Nanobody design against fluoroacetyl-CoA thioesterase

Target, fluoroacetyl-CoA thioesterase from the PVC group of bacteria: MKSAPKIGLEHRRTFTVEQRHLIVFSDDQMPAVLSTPNLILEMEITAREALEPFLDDHERSVGVSLDIAHSAPSLLGFAVTCRARVLGVEGDVVNFQIEASDEIELLSRGHHRRRVVDTARLRRRIEKKQAKRGG

Starting binder, a 121-residue nanobody: QVQLQESGGGLVQAGGSLRLSCAASRSLSSFAKTNWYRQPPGMQRELVATIYRSGRTTYADSVKGRFTISRDRARNTVYLQMNSLKPEDTGVYYCNAEELDSSGTGYDTYWGQGTQVTVSS

Folding the sequences together gives this model.
Amino acid sequence: MKSAPKIGLEHRRTFTVEQRHLIVFSDDQMPAVLSTPNLILEMEITAREALEPFLDDHERSVGVSLDIAHSAPSLLGFAVTCRARVLGVEGDVVNFQIEASDEIELLSRGHHRRRVVDTARLRRRIEKKQAKRGG
Amino acid sequence: QVQLQESGGGLVQAGGSLRLSCAASRSLSSFAKTNWYRQPPGMQRELVATIYRSGRTTYADSVKGRFTISRDRARNTVYLQMNSLKPEDTGVYYCNAEELDSSGTGYDTYWGQGTQVTVSS
């Protein structure tokens, strides 16, 4: 990283719940609500964006762990705001508190860890892994 | 104070191309990211494309493969190349930039005034 993010840095990202964000198993008894996987994706994107100012051109961040509770539903057309706050930096890993709320209430809160990686080094690791598959 | 000035909008027939420019009064290296938003008639402003300080780019699904965001650091200018334009691309296009604030725990946001893009069928 060019520099480390400060503890307490908070990034926000808002999205509108669209048809593609809804659960795939809704029916006449199960209402169409924002799915947990899509909410997690939006929260992860928020944390990924928070790190972009601190990365060199050859760096990206990747997810290491994620632990959330999805405690309330949200609906088609609602605005959902995701927040990612830096709790600490340990070497090349950044620890986040993540949360999401819609217009009415808190939807989810939890923790997410991201590792800053050198893309050339990651590419070499992937190439070695591919070679092992081939034999 | 940061000033952003969009240009390059206009009237174009469907299938045509336009290139929008966003000239910044400050070095592009000071921004965490620069965005293009658009506001279709009677609708809310929506994110179209982002370029991060690292050079990484992202796009809305509706414009992927047709639009390209790029920059010229020497001219402090960010571009949006819009190809294969459709009537639904009509709207006011806004440049937006985000920069870490002086405390380092939040972001300052800056908006341009907008440039009109009209795509006729």
């Amino acid at each position: 990283m060019k520099s480390a993010p400060k503890i307490g840095l908070e990034h926000r990202r808002t999205f509108t719940v669209e048809q593609r964000h809804l659960i795939v198993f809704s029916d006449d008894q199960m209402p169409a609500v924002l799915s947990t996987p899509n909410l997690i994706l939006e929260m992860e994107i928020t944390a990924r964006e928070a790190l972009e100012p601190f990365l060199d051109d050859h760096e990206r961040s990747v997810g290491v762990s994620l632990d959330i509770a999805h405690s309330a539903p949200s609906l088609l057309g609602f605005a959902v705001t995701c927040r990612a706050r830096v709790l600490g930096v340990e070497g090349d890993v950044v620890n986040f508190q993540i949360e999401a709320s819609d217009e009415i209430e808190l939807l989810s809160r939890g923790h997410h860890r991201r590792r800053v990686v050198d893309t050339a080094r990651l590419r070499r690791r992937i190439e070695k892994k591919q070679a092992k598959r081939g034999g | 104070q940061v000033q952003l000035q969009e240009s390059g909008g206009g009237l174009v027939q469907a299938g045509g191309s336009l290139r929008l420019s966003c000239a910044a009064s400050r070095s592009l290296s000071s921004f965490a990211k620069t965005n293009w938003y658009r506001q279709p008639p009677g609708m809310q402003r929506e994110l179209v494309a982002t370029i991060y300080r690292s050079g990484r780019t992202t796009y809305a699904d509706s414009v992927k493969g047709r639009f390209t965001i790029s920059r010229d650091r020497a001219r402090n200018t960010v571009y949006l190349q819009m190809n294969s334009l459709k009537p639904e691309d009509t709207g006011v296009y806004y440049c937006n930039a985000e920069e870490l604030d002086s405390s380092g725990t939040g972001y300052d946001t800056y908006w341009g005034q907008g440039t009109q893009v009209t795509v006729s069928s």

The site combines a helical stretch of the target (Arg48 to Phe54), the following loop and strand (Leu55 to Arg60), and a segment from Lys6 to Arg13. The binder's CDR2 faces the charged region around target Glu52, while CDR3 lies along target Leu9 to His11. Numbering is sequential along each chain and follows no antibody scheme. All structures and binding outcomes here are computed predictions, with no assay behind them.

1. Logged Tyr52His+Tyr107Met. Predicted affinity for the target: much worse. In the baseline, CDR2 Tyr52 hydrogen-bonds to target Glu49 and rests against Glu49 and Glu52. CDR3 Tyr107 lies on target Leu9 and His11 and hydrogen-bonds to the Ala50 backbone. The variant yields no reliable pose, and neither mutation can be blamed individually. The starting design remains the baseline.

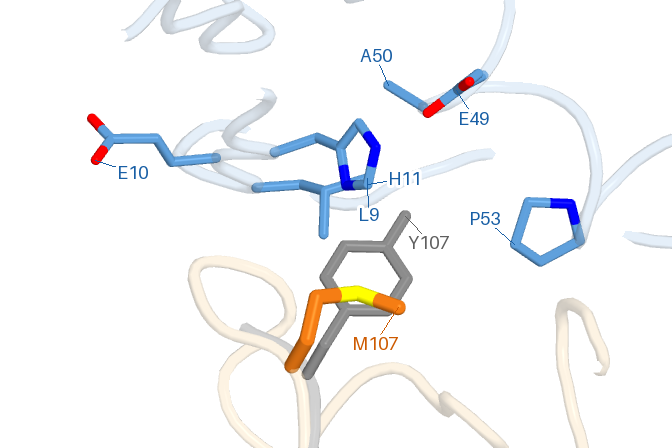
Tyr107Met overlaid on the baseline pose near target Leu9, His11 and Ala50, with the old side chain gray, the new one orange and target residues blue. Only one of the repeated predictions is pictured each time, with dashes for its possible hydrogen bonds; the text counts only contacts that most of the models share.

2. Arg56His is predicted to improve binding. CDR2 Arg56 forms a salt bridge with target Glu52, but also sits close to the positive Arg48 and Arg60. The shorter, mostly neutral histidine only grazes Arg60. Relief from repulsion seems to outweigh the lost salt bridge. This becomes the baseline.

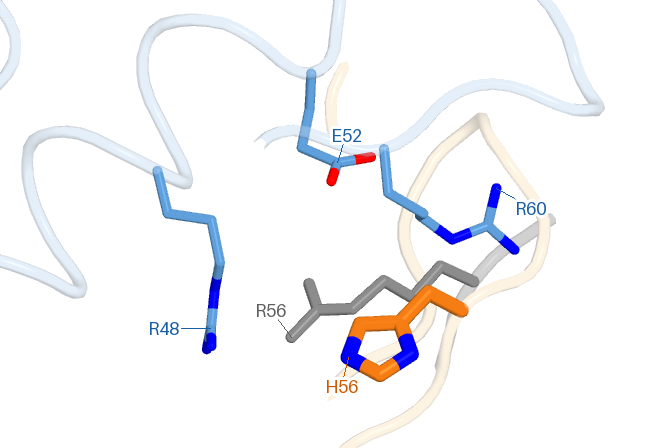
Arg56His with target Arg48, Glu52 and Arg60.

3. Gly104Glu+Tyr107Phe in the binder is expected to raise affinity for the target. In CDR3, Gly104 makes little contact, whereas Glu104 rests against target Lys6, a complementary charge. Phe107 gives up the hydrogen bond to target Ala50 and the contact with Glu10, but lies against Leu9, His11, Ala50 and Pro53. Binder Thr105 loses contact with target Gly8. Either mutation could supply the gain, and both enter the baseline.

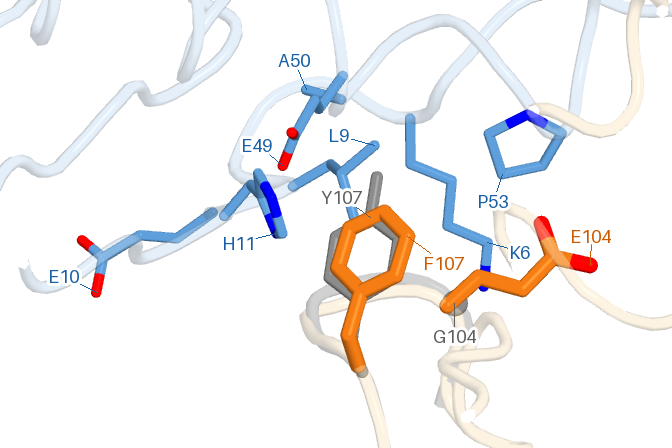
Gly104Glu+Tyr107Phe with target Lys6, Leu9, His11, Ala50 and Pro53.

4. Next to the baseline, the Ser54His variant is predicted to bind far worse. CDR2 Ser54 hydrogen-bonds to target Glu52 through both backbone and side chain. With histidine, no dependable pose emerges, perhaps because the ring cannot fit where the small hydroxyl does. The baseline stays.

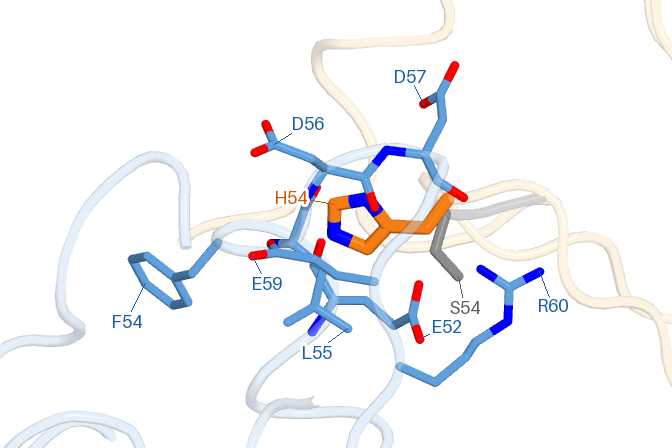
Ser54His overlaid on the baseline pose near target Glu52, Leu55 and Arg60.

5. Should the binder carry Thr105Leu, its predicted affinity will fall sharply. CDR3 Thr105 pairs backbone to backbone with target Glu10, and the variant cannot be placed with confidence. Leucine could make the same bond, so the contact does not explain the loss. Threonine's branched side chain may favor the extended shape that pairing needs. The mutation is dropped.

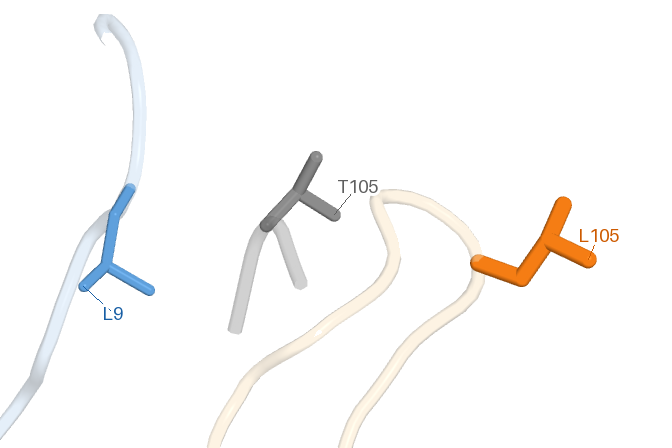
Thr105Leu overlaid on the baseline pose beside target Leu9.

6. Given Ser54Arg+Ser103Ala, the model expects greatly diminished binding. Binder Ser54 bonds to target Glu52, and the backbone of CDR3 Ser103 bonds to target Lys6. No credible pose remains. A bulky residue at 54 is the likelier cause, given candidate 4, though the alanine's effect is not separated. Neither is kept.

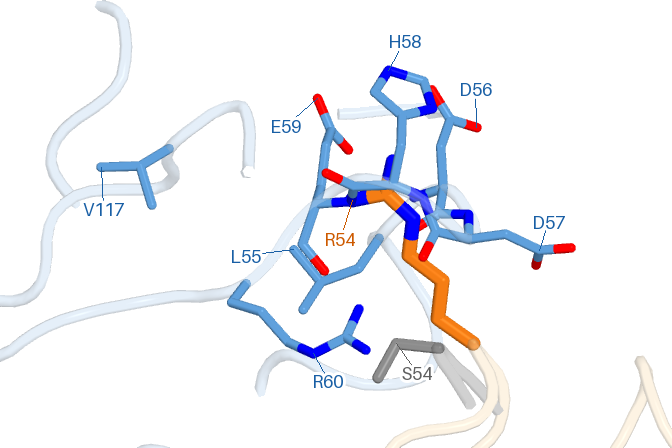
Ser54Arg overlaid on the baseline pose near target Leu55, Asp57 and Arg60.

7. Logged Tyr52Phe+Ser54Asn. Modelled affinity: much worse. Binder Phe52 still rests on target Glu49 and Glu52 but lacks the hydroxyl that bonds to Arg48 and Glu49 in this baseline. Asn54 keeps a side-chain bond to target Glu52 and loses the backbone one. Binder Lys33 also stops packing against target Glu49, and Phe107 against Ala50. A weakened polar network around the helix may account for the drop. The baseline stays.

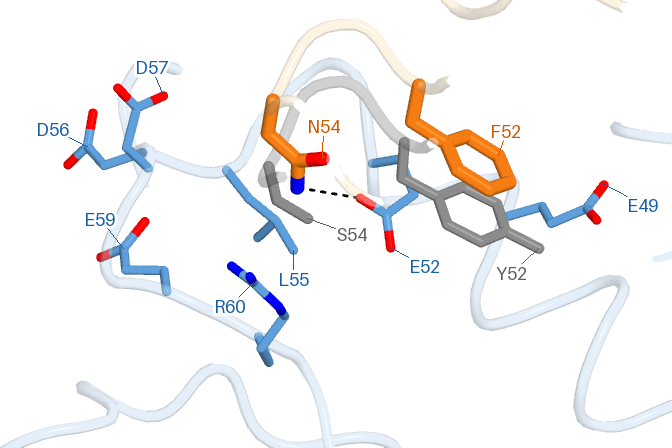
Tyr52Phe+Ser54Asn with target Glu49, Glu52 and Arg60.

8. Arg53Lys is predicted to strengthen binding. CDR2 Arg53 touches target Pro53 and bonds to its backbone, but lies near the like-charged Lys2. Lysine avoids that neighbor, rests on target Glu52 and Pro53, and bonds to the Leu55 backbone instead. Binder framework Arg71 gains a salt bridge to target Asp57, and Phe107 gains contact with target Glu10. The slimmer side chain appears to let the binder seat better. This becomes the baseline.

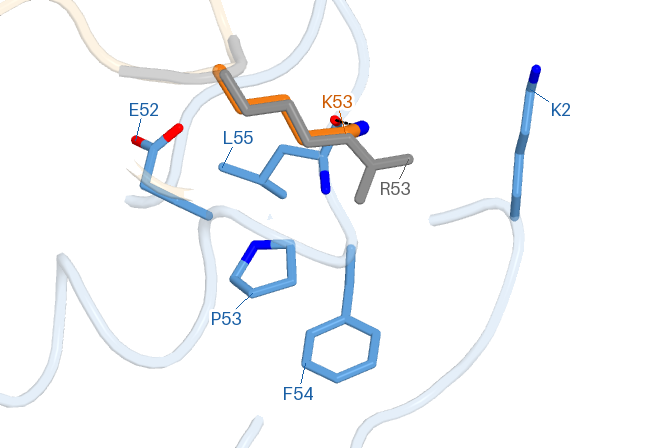
Arg53Lys with target Lys2, Glu52, Pro53 and Leu55.

9. Lys33Leu in the binder is expected to lower affinity greatly. CDR1 Lys33 lies against target Glu49 and forms a salt bridge with it, although target Arg13 is nearby. Leucine leaves no trustworthy pose. Here the salt bridge seems worth more than relief from a like charge, so Lys33 stays.

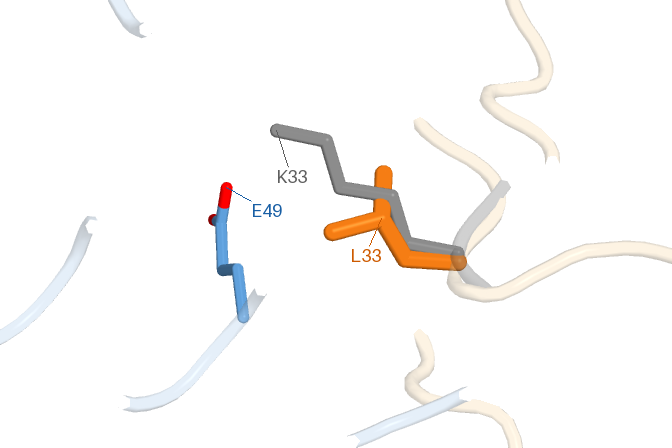
Lys33Leu overlaid on the baseline pose beside target Glu49.

10. Compared with the baseline, the Phe107Tyr variant is predicted to bind worse. The restored hydroxyl bonds to the target Ala50 backbone, but the ring loses its packing against Ala50 and Pro53. Binder Lys53 trades its bond to target Leu55 for one to Pro53 and comes near Lys2, while the bridge from binder Arg71 to target Asp57 disappears. This isolated reversal supports phenylalanine, suggesting that close nonpolar contact is worth more here than the hydrogen bond. Phe107 stays.

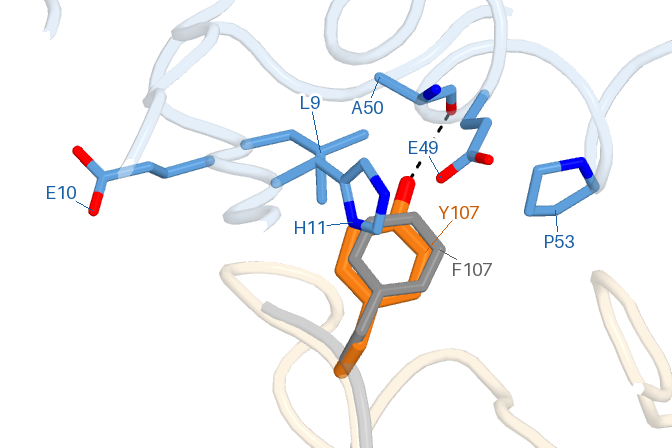
Phe107Tyr with target Leu9, His11, Ala50 and Pro53.

11. With Gly55Asp+Phe107Leu, the binder's computed affinity falls steeply. CDR2 Gly55 only brushes target Arg60, while Phe107 covers the patch between target Leu9 and Pro53. The variant has no reliable pose. Added charge or the lost ring could be responsible, and neither mutation is kept.

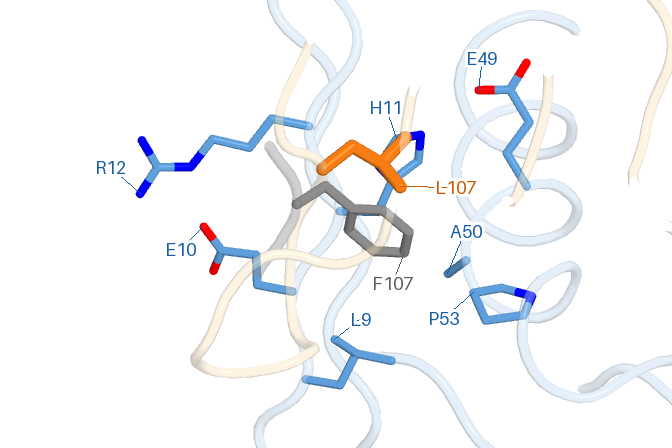
Phe107Leu overlaid on the baseline pose near target Leu9, His11 and Pro53.

12. Given Gly55Ala+Phe107Leu, the model expects much weaker binding. Again the binder cannot be placed confidently, although only a methyl group is added at 55, near target Arg60. Suspicion falls on the shared leucine, though the loop may also need glycine's flexibility. The baseline stays.

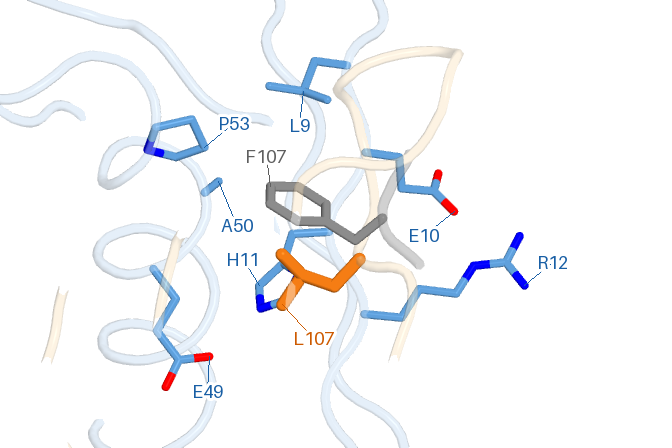
Phe107Leu, from the Gly55Ala variant, overlaid on the baseline pose near target Leu9, Ala50 and Pro53.

13. Logged Gly55Glu. Predicted affinity: worse. Where glycine skims target Arg60, glutamate ends up near the negative Asp57. Binder Arg71 loses its bridge to that aspartate, and Lys53 loses its hold on target Glu52 and Leu55 and approaches Lys2. Repulsion, or the loss of glycine's flexibility, plausibly shifts CDR2. Gly55 stays.

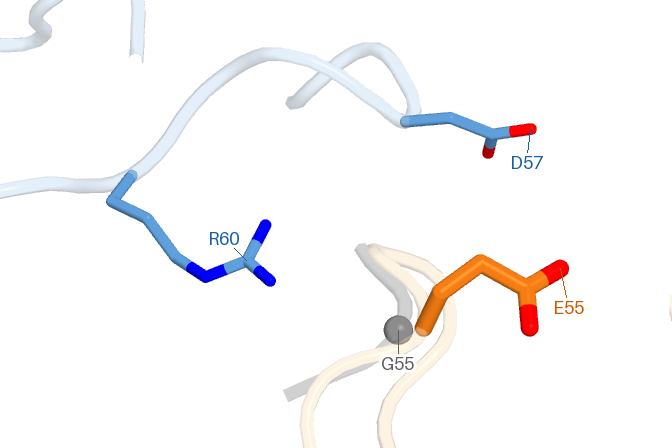
Gly55Glu with target Asp57 and Arg60.

14. Tyr52Leu+Phe107Tyr is predicted to impair binding severely. Binder Leu52 still touches target Glu49 and Glu52 but cannot hydrogen-bond to Glu49. Tyr107 again exchanges packing on target Ala50 and Pro53 for a backbone bond. Binder Lys53 loses target Pro53 and Leu55, and Arg71 loses Asp57. Binder Asp61 gains a salt bridge to target Arg20, though close to Glu18. The drop exceeds that of candidate 10, suggesting that Tyr52 matters too. Neither is kept.

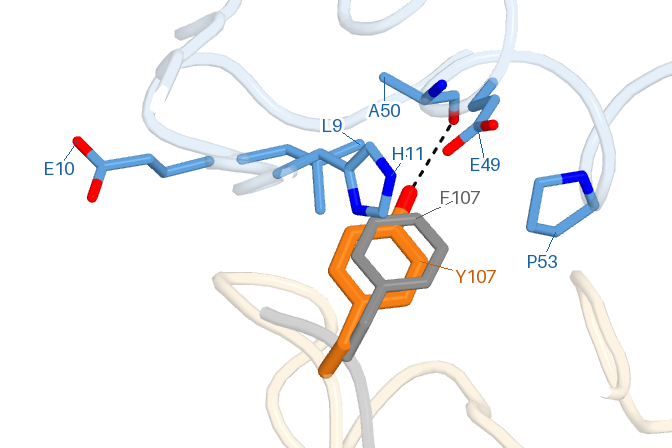
Phe107Tyr, from the Tyr52Leu variant, with target Leu9, His11, Ala50 and Pro53.

15. Ser103Asp in the binder is expected to lower affinity. In this baseline Ser103 has only slight contact with target Lys6. Aspartate gains a backbone hydrogen bond there but no salt bridge. Meanwhile binder Lys53 loses target Glu52, Pro53 and Leu55 and nears Lys2. Those losses may outweigh the gain, though the contacts do not show how the effect reaches CDR2. Ser103 stays.

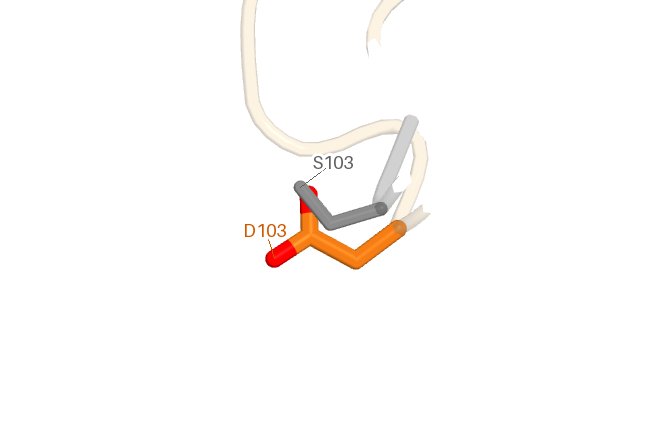
Ser103Asp, with no target residue close enough to be drawn.

16. Relative to the baseline, the Phe107Leu variant is predicted to bind far worse. Phenylalanine spans target Leu9, Glu10, His11, Ala50 and Pro53, and leucine gives no convincing pose. Hydrophobicity alone seems insufficient without a broad, flat ring. This mutation could by itself explain candidates 11 and 12, leaving their effects at position 55 unresolved. The baseline stays.

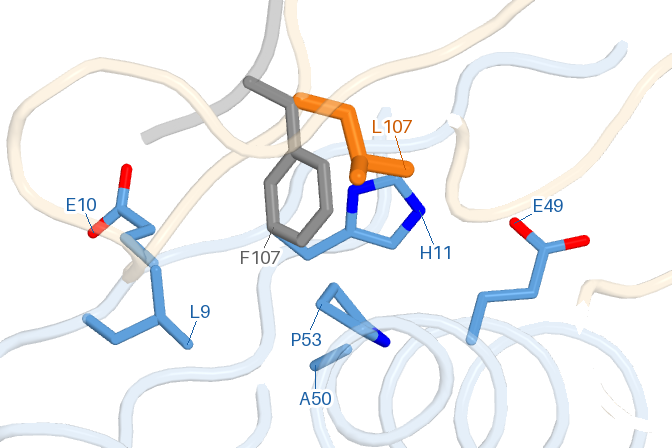
Phe107Leu overlaid on the baseline pose near target Leu9, Glu10, His11, Ala50 and Pro53.

The best design is candidate 8, carrying Arg53Lys+Arg56His+Gly104Glu+Tyr107Phe. It is predicted to bind far better than the start, with a confidently modelled interface.

Final binder: QVQLQESGGGLVQAGGSLRLSCAASRSLSSFAKTNWYRQPPGMQRELVATIYKSGHTTYADSVKGRFTISRDRARNTVYLQMNSLKPEDTGVYYCNAEELDSSETGFDTYWGQGTQVTVSS

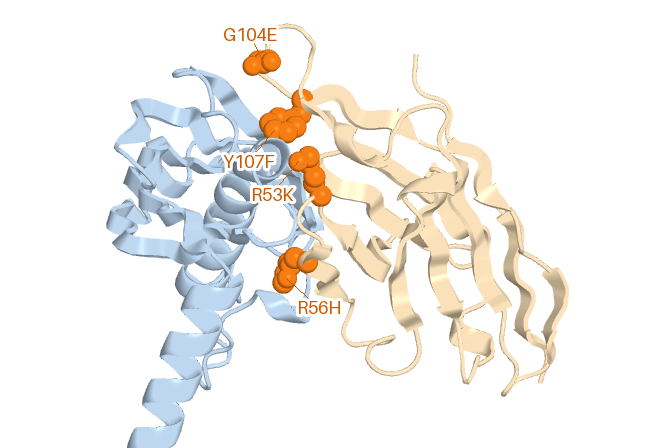
The final complex, with the target pale blue, the binder pale orange and the side chains that differ from the start as orange spheres.

Against this target, the predictions favor polar anchors on the helix: binder Lys33 for a salt bridge to target Glu49, and a small Ser54 for hydrogen bonds to target Glu52. Binder Tyr52 also appears important for bonding to Glu49, although it is only replaced alongside other mutations. Lysine is preferred to arginine at binder 53, where it reaches the target Leu55 backbone, and histidine to arginine at 56, beside target Arg60. In the final pose, framework Arg71 and Arg73 pair with target Asp57.

In CDR3, the predictions favor phenylalanine at 107, between target Leu9, His11, Ala50 and Pro53, and threonine at 105 for backbone pairing with target Glu10. Binder Leu100 adds nonpolar contact with target Leu9, Pro53 and Phe54, and Glu104 is accommodated beside target Lys6, though its own contribution is untested. The predictions argue against bulk at binder 54, glutamate at 55, aspartate at 103, leucine at 33, 105 or 107, and a hydroxyl on the ring at 107.